Designing a minibinder against a putative restriction endonuclease domain-containing protein

The target is a putative restriction endonuclease domain-containing protein from Candidatus Venteria ishoeyi.

Target sequence: MSTQKKLLYTPAMYLELERKASERSEFVGGELFAMAGASRRHNTLTSNLVIELGVRLKNSDCQVYSSDMRVKFSEQGNFVYPDVVLACEPQQFDDKNLDNLCNPMLIIEVLSPSTESYDRGYKFSMYQRLPSVQHYILVSQDRLQIEYYQRKTDKQWLLTVLNKADDCLLIESLNINIVLQDIYAKVDLD

Starting binder, the first template: GLEILVIIVPLSEAPDSPDDYVEIRLDPEDPSYAVLAVYLGLEEEPYPEILISRSRAAEAADRLVEIVEASAELGRPEAAEELRRYLAEVAREQ

Backbone model:
């Protein structure tokens, strides 16, 4: 008696479809996950982060990307669109299309109410396996709070929780210091 | 004050000798930090290991449980709630 597994999407099939798609989907574990539209709070936080990082990095070897930069995890063939991505020279892409970044340095996700805890935990688990990722940052849209995971070793991360308006997101290796009040500017928190 | 040595949360139904478990302890070099470490099978080193300020462990508990759930299959339905409870206990300072 033979057991036939159902075929899931391959990375090549995903990319062929995704490059032609009118709407974006992430590809994790052989499965597609359609991306939902973002709230006003989500959009405001993402914009603030891109601005605050961009002005501080304009004369450096590092470049900030917004949520349209696809990130590839080479071993598993997973593809995601983080809300904010920072990559530093030399930047690595998997082919001449320059649309799949392989070596992000910093990743920021703005948490949504619809985000399942498994998907967020799974993304961190995958990002920790990518040696280029030194900084993983989770930004709440429901309250003033940032969770900053800073890589110390291949397997050890320091978690810092920031939750006061005068707290600072301090990324010393990049000479970045951003007060939370600026990250949350114009974000209407109830 | 109270001393928290080591808390073991088994992730499987083999409670006497769990192959997969989470260790929650204080950092021996700086007890103001807590350590959550995921051990899988017979591996000698954890993967991952998260350091967090002890006073913040309760606030981060949901995210830490998400990391554990992504790192290992939870074969015990109560494991996630146990992790949250112990992280809250570690956060209470003495």
């Amino acid at each position: 008696m033979s057991t036939q597994k159902k075929l899931l999407y391959t990375p090549a099939m995903y990319l062929e479809l995704e490059r032609k798609a009118s709407e974006r989907s992430e590809f994790v574990g052989g499965e597609l996950f359609a991306m939902a539209g973002a709230s006003r709070r989500h959009n405001t936080l993402t914009s603030n982060l891109v601005i605050e990082l961009g002005v501080r990095l304009k004369n450096s070897d590092c470049q900030v990307y917004s949520s349209d930069m696809r990130v590839k995890f080479s071993e598993q063939g997973n593809f995601v669109y983080p809300d904010v991505v920072l990559a530093c020279e030399p930047q690595q892409f998997d082919d001449k299309n320059l649309d799949n970044l392989c070596n992000p340095m910093l990743i920021i996700e703005v948490l949504s109410p619809s985000t399942e805890s498994y998907d967020r935990g799974y993304k961190f688990s995958m990002y920790q396996r990518l040696p280029s990722v030194q900084h993983y940052i989770l930004v709440s849209q429901d309250r003033l709070q940032i969770e900053y995971y800073q890589r110390k070793t291949d397997k050890q991360w320091l978690l810092t929780v920031l939750n006061k308006a005068d707290d600072c997101l301090l990324i010393e290796s990049l000479n970045i210091n951003i007060v939370l009040q600026d990250i949350y500017a114009k974000v209407d928190l109830d | 004050g109270l001393e928290i040595l080591v808390i073991i949360v088994p992730l499987s139904e083999a409670p006497d000798s769990p192959d997969d478990y989470v260790e929650i302890r204080l950092d021996p070099e700086d007890p103001s930090y807590a350590v959550l470490a995921v051990y899988l099978g017979l591996e000698e080193e954890p993967y991952p290991e998260i350091l967090i300020s002890r006073s913040r462990a309760a606030e981060a508990a949901d995210r830490l449980v998400e990391i554990v759930e992504a790192s290992a299959e939870l074969g015990r339905p109560e494991a996630a709630e146990e992790l949250r409870r112990y992280l809250a206990e570690v956060a209470r300072e003495q």

All structures here are predicted, and each effect comes from comparing computed interfaces rather than from measurement.

1. What do R63M and E66D do in the binder's first helix? Result: The pair is predicted to boost binding and becomes the template. M63 gives up arginine's salt bridge with target E147 but packs against target R120, E147 and V161. D66 still touches target S117 and adds a salt bridge to R120. Removing a positive charge and repositioning a negative one plausibly suits that arginine.

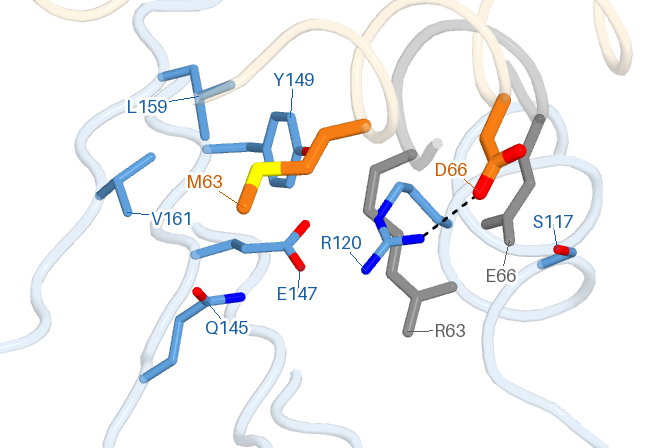
R63M and E66D near target S117, R120, E147 and V161, with old side chains gray, new ones orange and target residues blue. The close-ups each come from a single predicted structure, whose polar contacts are dashed; the discussion ignores those that don't recur across predictions.

2. How do A60M and I67W fare in the same helix? Result: They are expected to hurt badly. In the template, A60 grazes target L159 and V161, while I67 rests against target F124 and Y149. The variant has no reliable pose, so crowding by the larger side chains is only an inference.

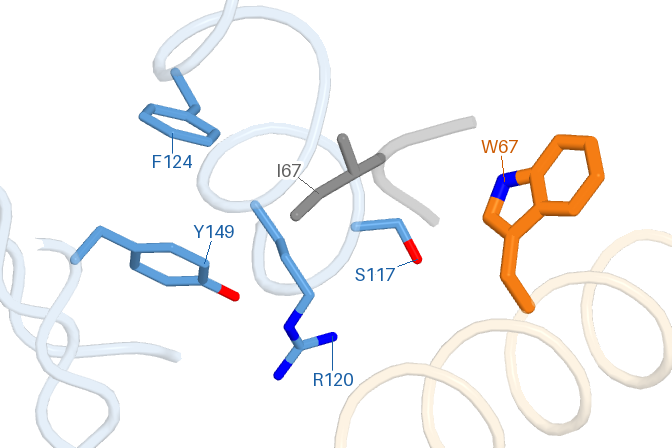
I67W on the template's pose, near target F124 and Y149.

3. What follows from P46D in a binder loop and E59R in the helix? Result: The complex is predicted to be strongly destabilized. D46 forms a salt bridge with target R129. R59 trades a hydrogen bond to target N163 for a salt bridge with D167, but lies near the like charge of K164. The binder shifts, and its Y33 leaves target L158. New salt bridges evidently do not guarantee a better fit.

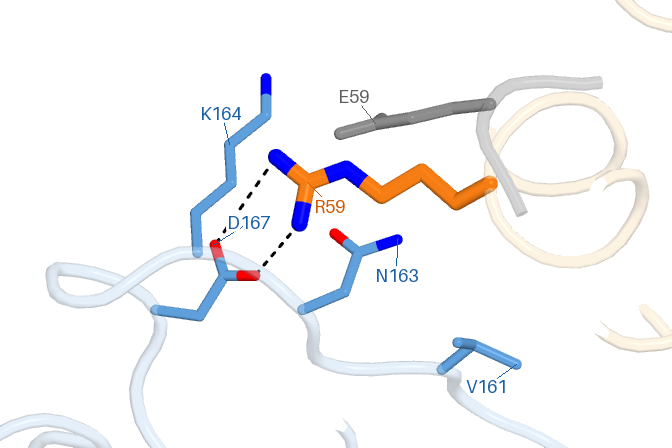
E59R near target N163, K164 and D167, with the old binder laid onto the new pose.

4. What happens with M63D and D66A? Result: Predicted binding diminishes sharply, and no dependable pose emerges. Alanine cannot keep the salt bridge to target R120, while aspartate would put a negative charge where methionine packs against target E147. Either could be costly.

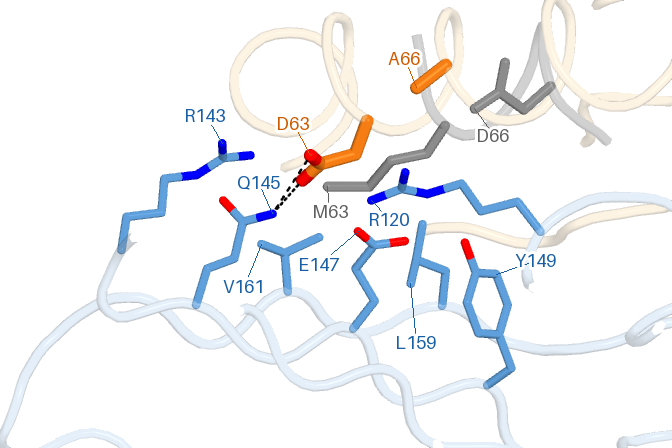
M63D and D66A near target R120, E147 and V161.

5. How does the binder's fourth strand respond to E49D and I52E? Result: The changes are expected to hurt greatly, leaving the pose uncertain. E49 pairs its backbone with target K155 and W157 and hydrogen-bonds to Q156, which a shorter side chain may not reach. I52 lies against target L159, a nonpolar neighbor that probably suits glutamate poorly.

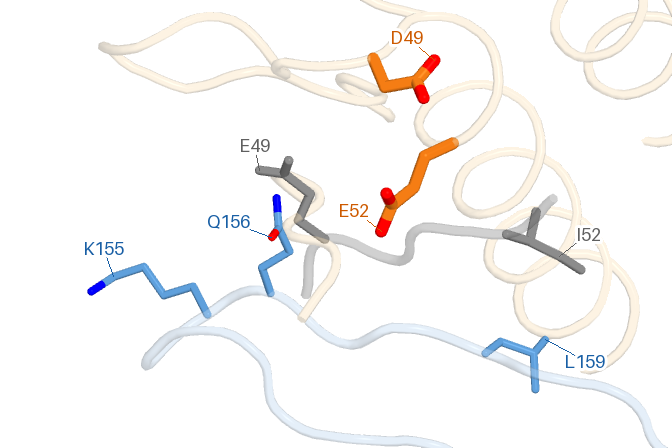
E49D and I52E on the template's pose, near target K155, Q156 and L159.

6. What about E49R, R56L, E59S and I67L together? Result: They are predicted to destabilize the complex severely. All four replace contacting residues, including R56, which hydrogen-bonds to the backbone of target V161 as a leucine side chain cannot. With no trustworthy pose, the loss cannot be assigned to one change.

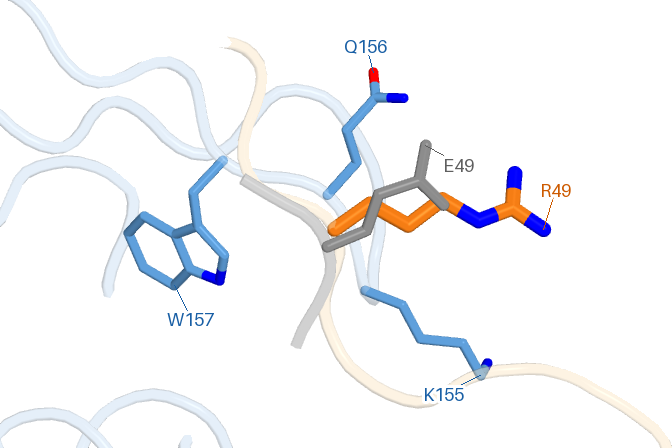
E49R on the template's pose, near target K155, Q156 and W157.

7. What is the effect of E45D in the loop and L51I in the strand? Result: Predicted binding is essentially unchanged, and the template stays. The loop's salt bridge moves from target K155 to R129. I51 keeps the backbone hydrogen bonds to target W157 and L159 and the packing against Q156 and L158, also reaching K152. These look like roughly even exchanges.

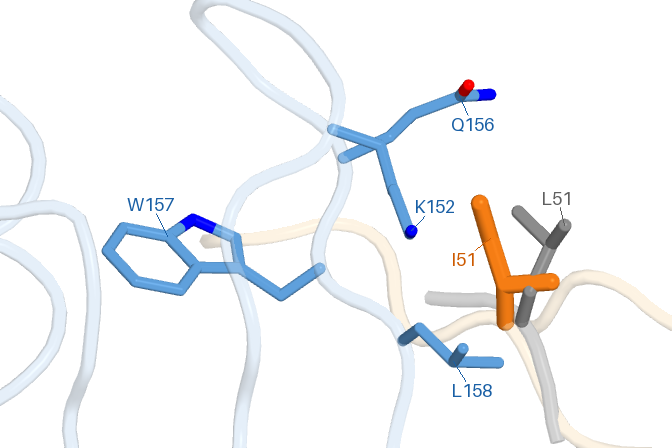
L51I near target K152, Q156, W157 and L158.

8. Where do P46G and E59D lead? Result: They are predicted to diminish binding greatly. G46 makes a backbone hydrogen bond to target Q128, and D59 exchanges target N163 for a salt bridge with K164. As in variant 3, the binder shifts and loses its contact with target L158. Both variants remove P46 and E59, so either the proline's rigidity or the glutamate's hydrogen bond may help hold the pose.

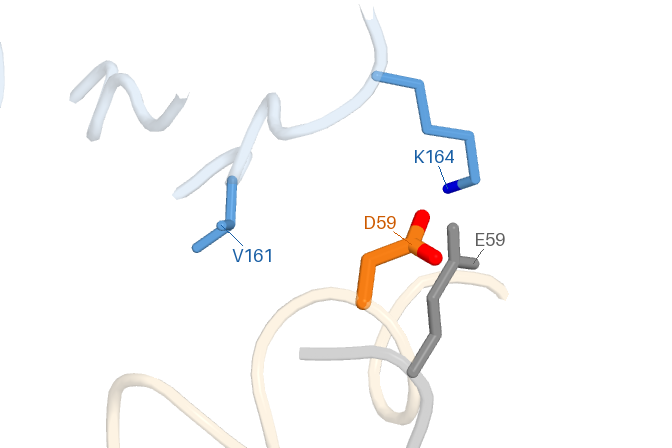
E59D near target V161 and K164, with the old binder laid onto the new pose.

9. What do Y47W and E49R do to the strand? Result: The pair is expected to hurt considerably, and its placement is unreliable. Y47 touches target Q128 and K155 and hydrogen-bonds to the backbone of R129. Tryptophan is bulkier and lacks the hydroxyl, while R49 would bring positive charge near target K155. Both are possible causes.

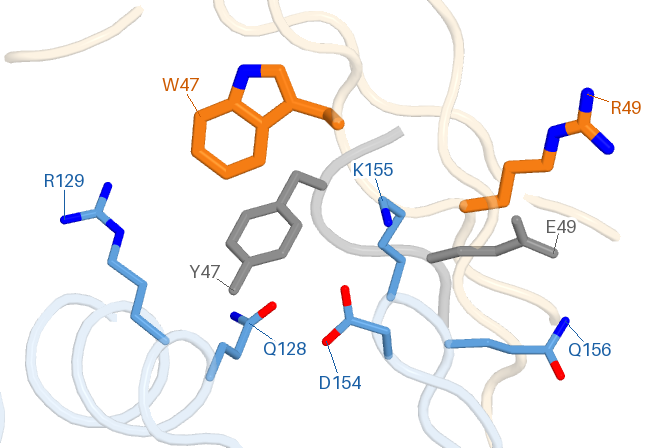
Y47W and E49R on the template's pose, near target Q128, R129, K155 and Q156.

10. How do L51Q and E59R fare? Result: The complex is predicted to be much less stable, with no convincing pose. Glutamine puts a polar group where leucine covers target L158, which may weaken packing across the paired strands. However, E59R also appears in variant 3, so L51Q cannot take the blame alone.

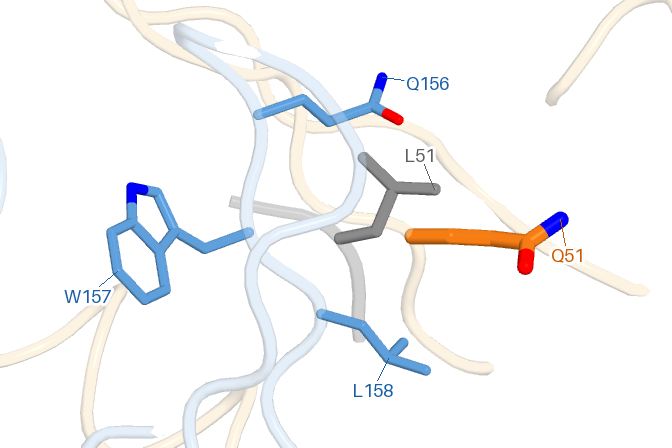
L51Q on the template's pose, near target Q156, W157 and L158.

11. What happens with I50F and L51M? Result: These changes are predicted to diminish binding. F50 keeps isoleucine's contacts with target F124 and W157 and adds Y149, while M51 preserves leucine's packing and backbone bonds. The contacts do not explain the decline.

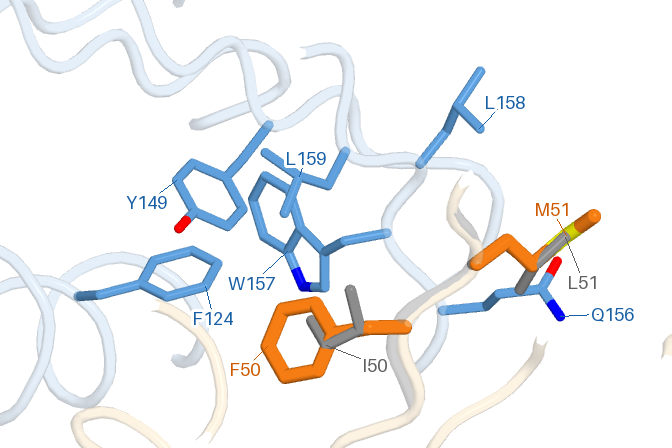
I50F and L51M near target F124, Y149, W157 and L158.

12. What about Y33F in the binder's third strand, with I50V? Result: The combination is expected to hurt. F33 still packs against target L158, but the smaller V50 leaves target F124 and W157 and touches L159. Poorer filling of that aromatic patch is one possible reason, though the missing tyrosine hydroxyl is not tested separately.

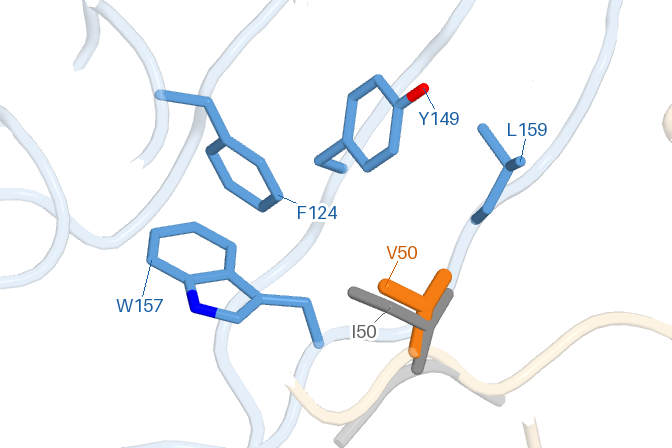
I50V near target F124, W157 and L159.

13. What follows from E49Y and I50Q? Result: A large loss of binding is predicted, and the pose is unresolved. Tyrosine replaces the glutamate that hydrogen-bonds to target Q156. Glutamine would bring a polar amide against target F124 and W157, probably a poor substitute for isoleucine.

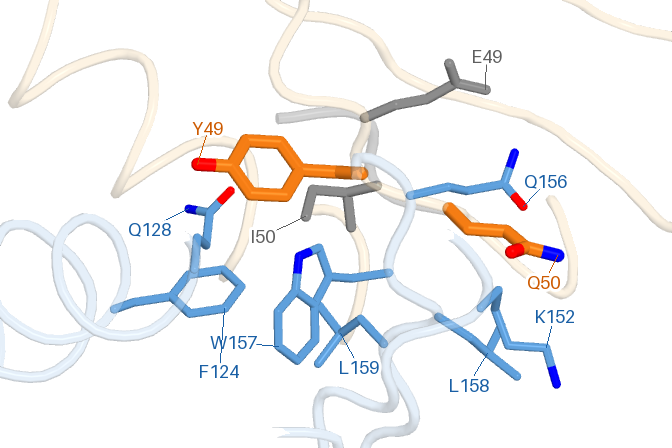
E49Y and I50Q on the template's pose, near target F124, Q156 and W157.

14. How do A70G and S71A affect the helix? Result: They are predicted to stabilize the complex, and both enter the template. A70 packs against target G121, whereas G70 only brushes G121, Y122 and S125. Position 71 makes no lasting target contact in either form. Removing a methyl group may let the helices settle together, but the contacts give no clear explanation.

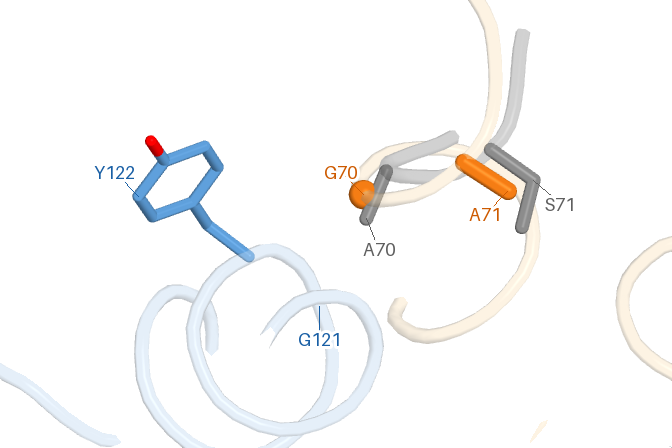
A70G and S71A near target G121 and Y122.

15. What do L64Y and G70Q do in that helix? Result: They are expected to hurt substantially. Y64 presses on target L159, which leucine only grazes, and Q70 moves away from target G121 to brush E116. The binder shifts, losing the contacts of its I52 with L159 and its E59 with N163. Added bulk at either position may displace the helix.

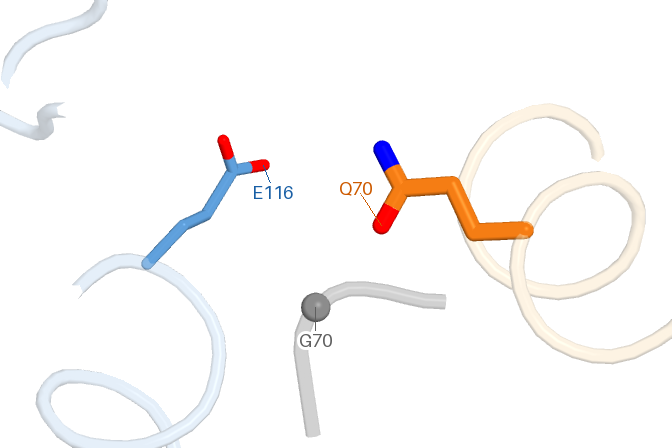
G70Q near target E116, with the old binder laid onto the new pose.

16. What is the effect of E49D with G70F? Result: Predicted binding drops steeply. D49 retains the backbone pairing and the packing against target Q156. F70 packs against target G121 and Y122, but the binder's I67 loses target F124 and its E59 loses N163. The ring may wedge the helices apart, although E49D could also contribute.

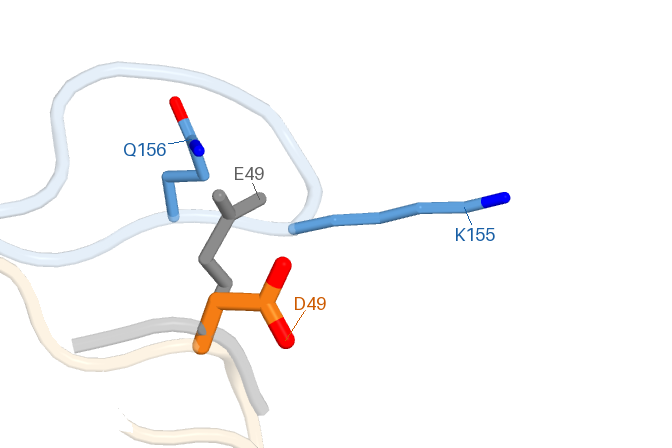
E49D near target K155 and Q156.

17. How do P48T and L51V in the strand fare alongside L5G and G75S in loops? Result: Together they are expected to help, and all four are kept. Where proline only packs against target Q128, T48 hydrogen-bonds to it and to the backbone of K155. V51 preserves leucine's contacts, and positions 5 and 75 have no steady ones. The binder's Y47 gains hydrogen bonds to target S125 and R129, while its I50 leaves F124. The new bonds are a plausible source of the gain, but no change is isolated.

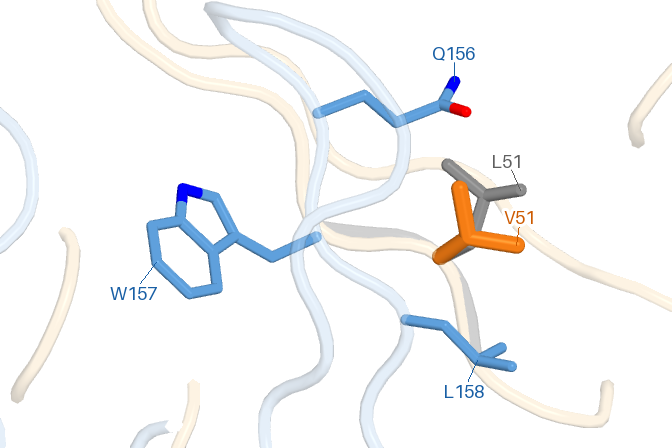
L51V near target Q156, W157 and L158.

The best design is variant 17, which carries L5G, P48T, L51V, R63M, E66D, A70G, S71A and G75S. It is predicted to bind far better than the starting binder, with a confidently modelled interface.

Final sequence: GLEIGVIIVPLSEAPDSPDDYVEIRLDPEDPSYAVLAVYLGLEEEPYTEIVISRSRAAEAADMLVDIVEGAAELSRPEAAEELRRYLAEVAREQ

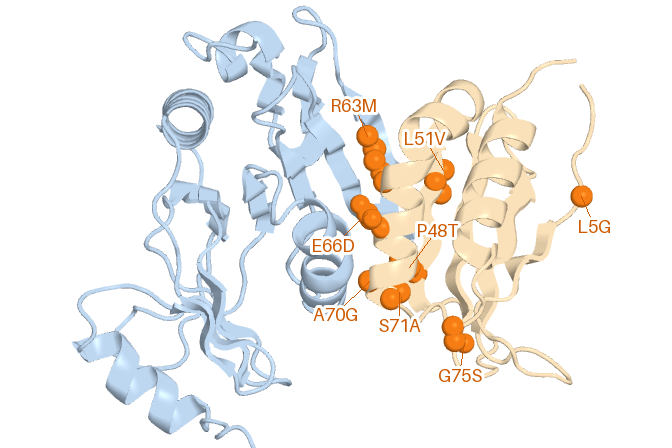
The final complex, with the target pale blue, the binder pale orange and side chains that differ from the start as orange spheres.

What does this target want from a binder? The predictions favor a strand whose backbone at positions 49 and 51 pairs with target K155, W157 and L159. Moderate nonpolar side chains suit it: isoleucine at 50 and 52 beside target L159, and valine, leucine or isoleucine at 51 beside L158, which the binder's Y33 also covers. The binder's Y47, T48 and E49 supply hydrogen bonds to target S125, R129, Q128 and Q156.

Along the binder's helix, the predictions favor R56 against target V161, E59 reaching N163, M63 and D66 around R120, I67 against F124 and Y149, and a very small residue at 70. They disfavor added bulk at 60, 64, 67 and 70, polar replacements at 50 to 52, negative charge at 63, and replacing P46, E49 or E59. Because every variant combines changes, these preferences are inferences from combinations rather than verdicts on single residues.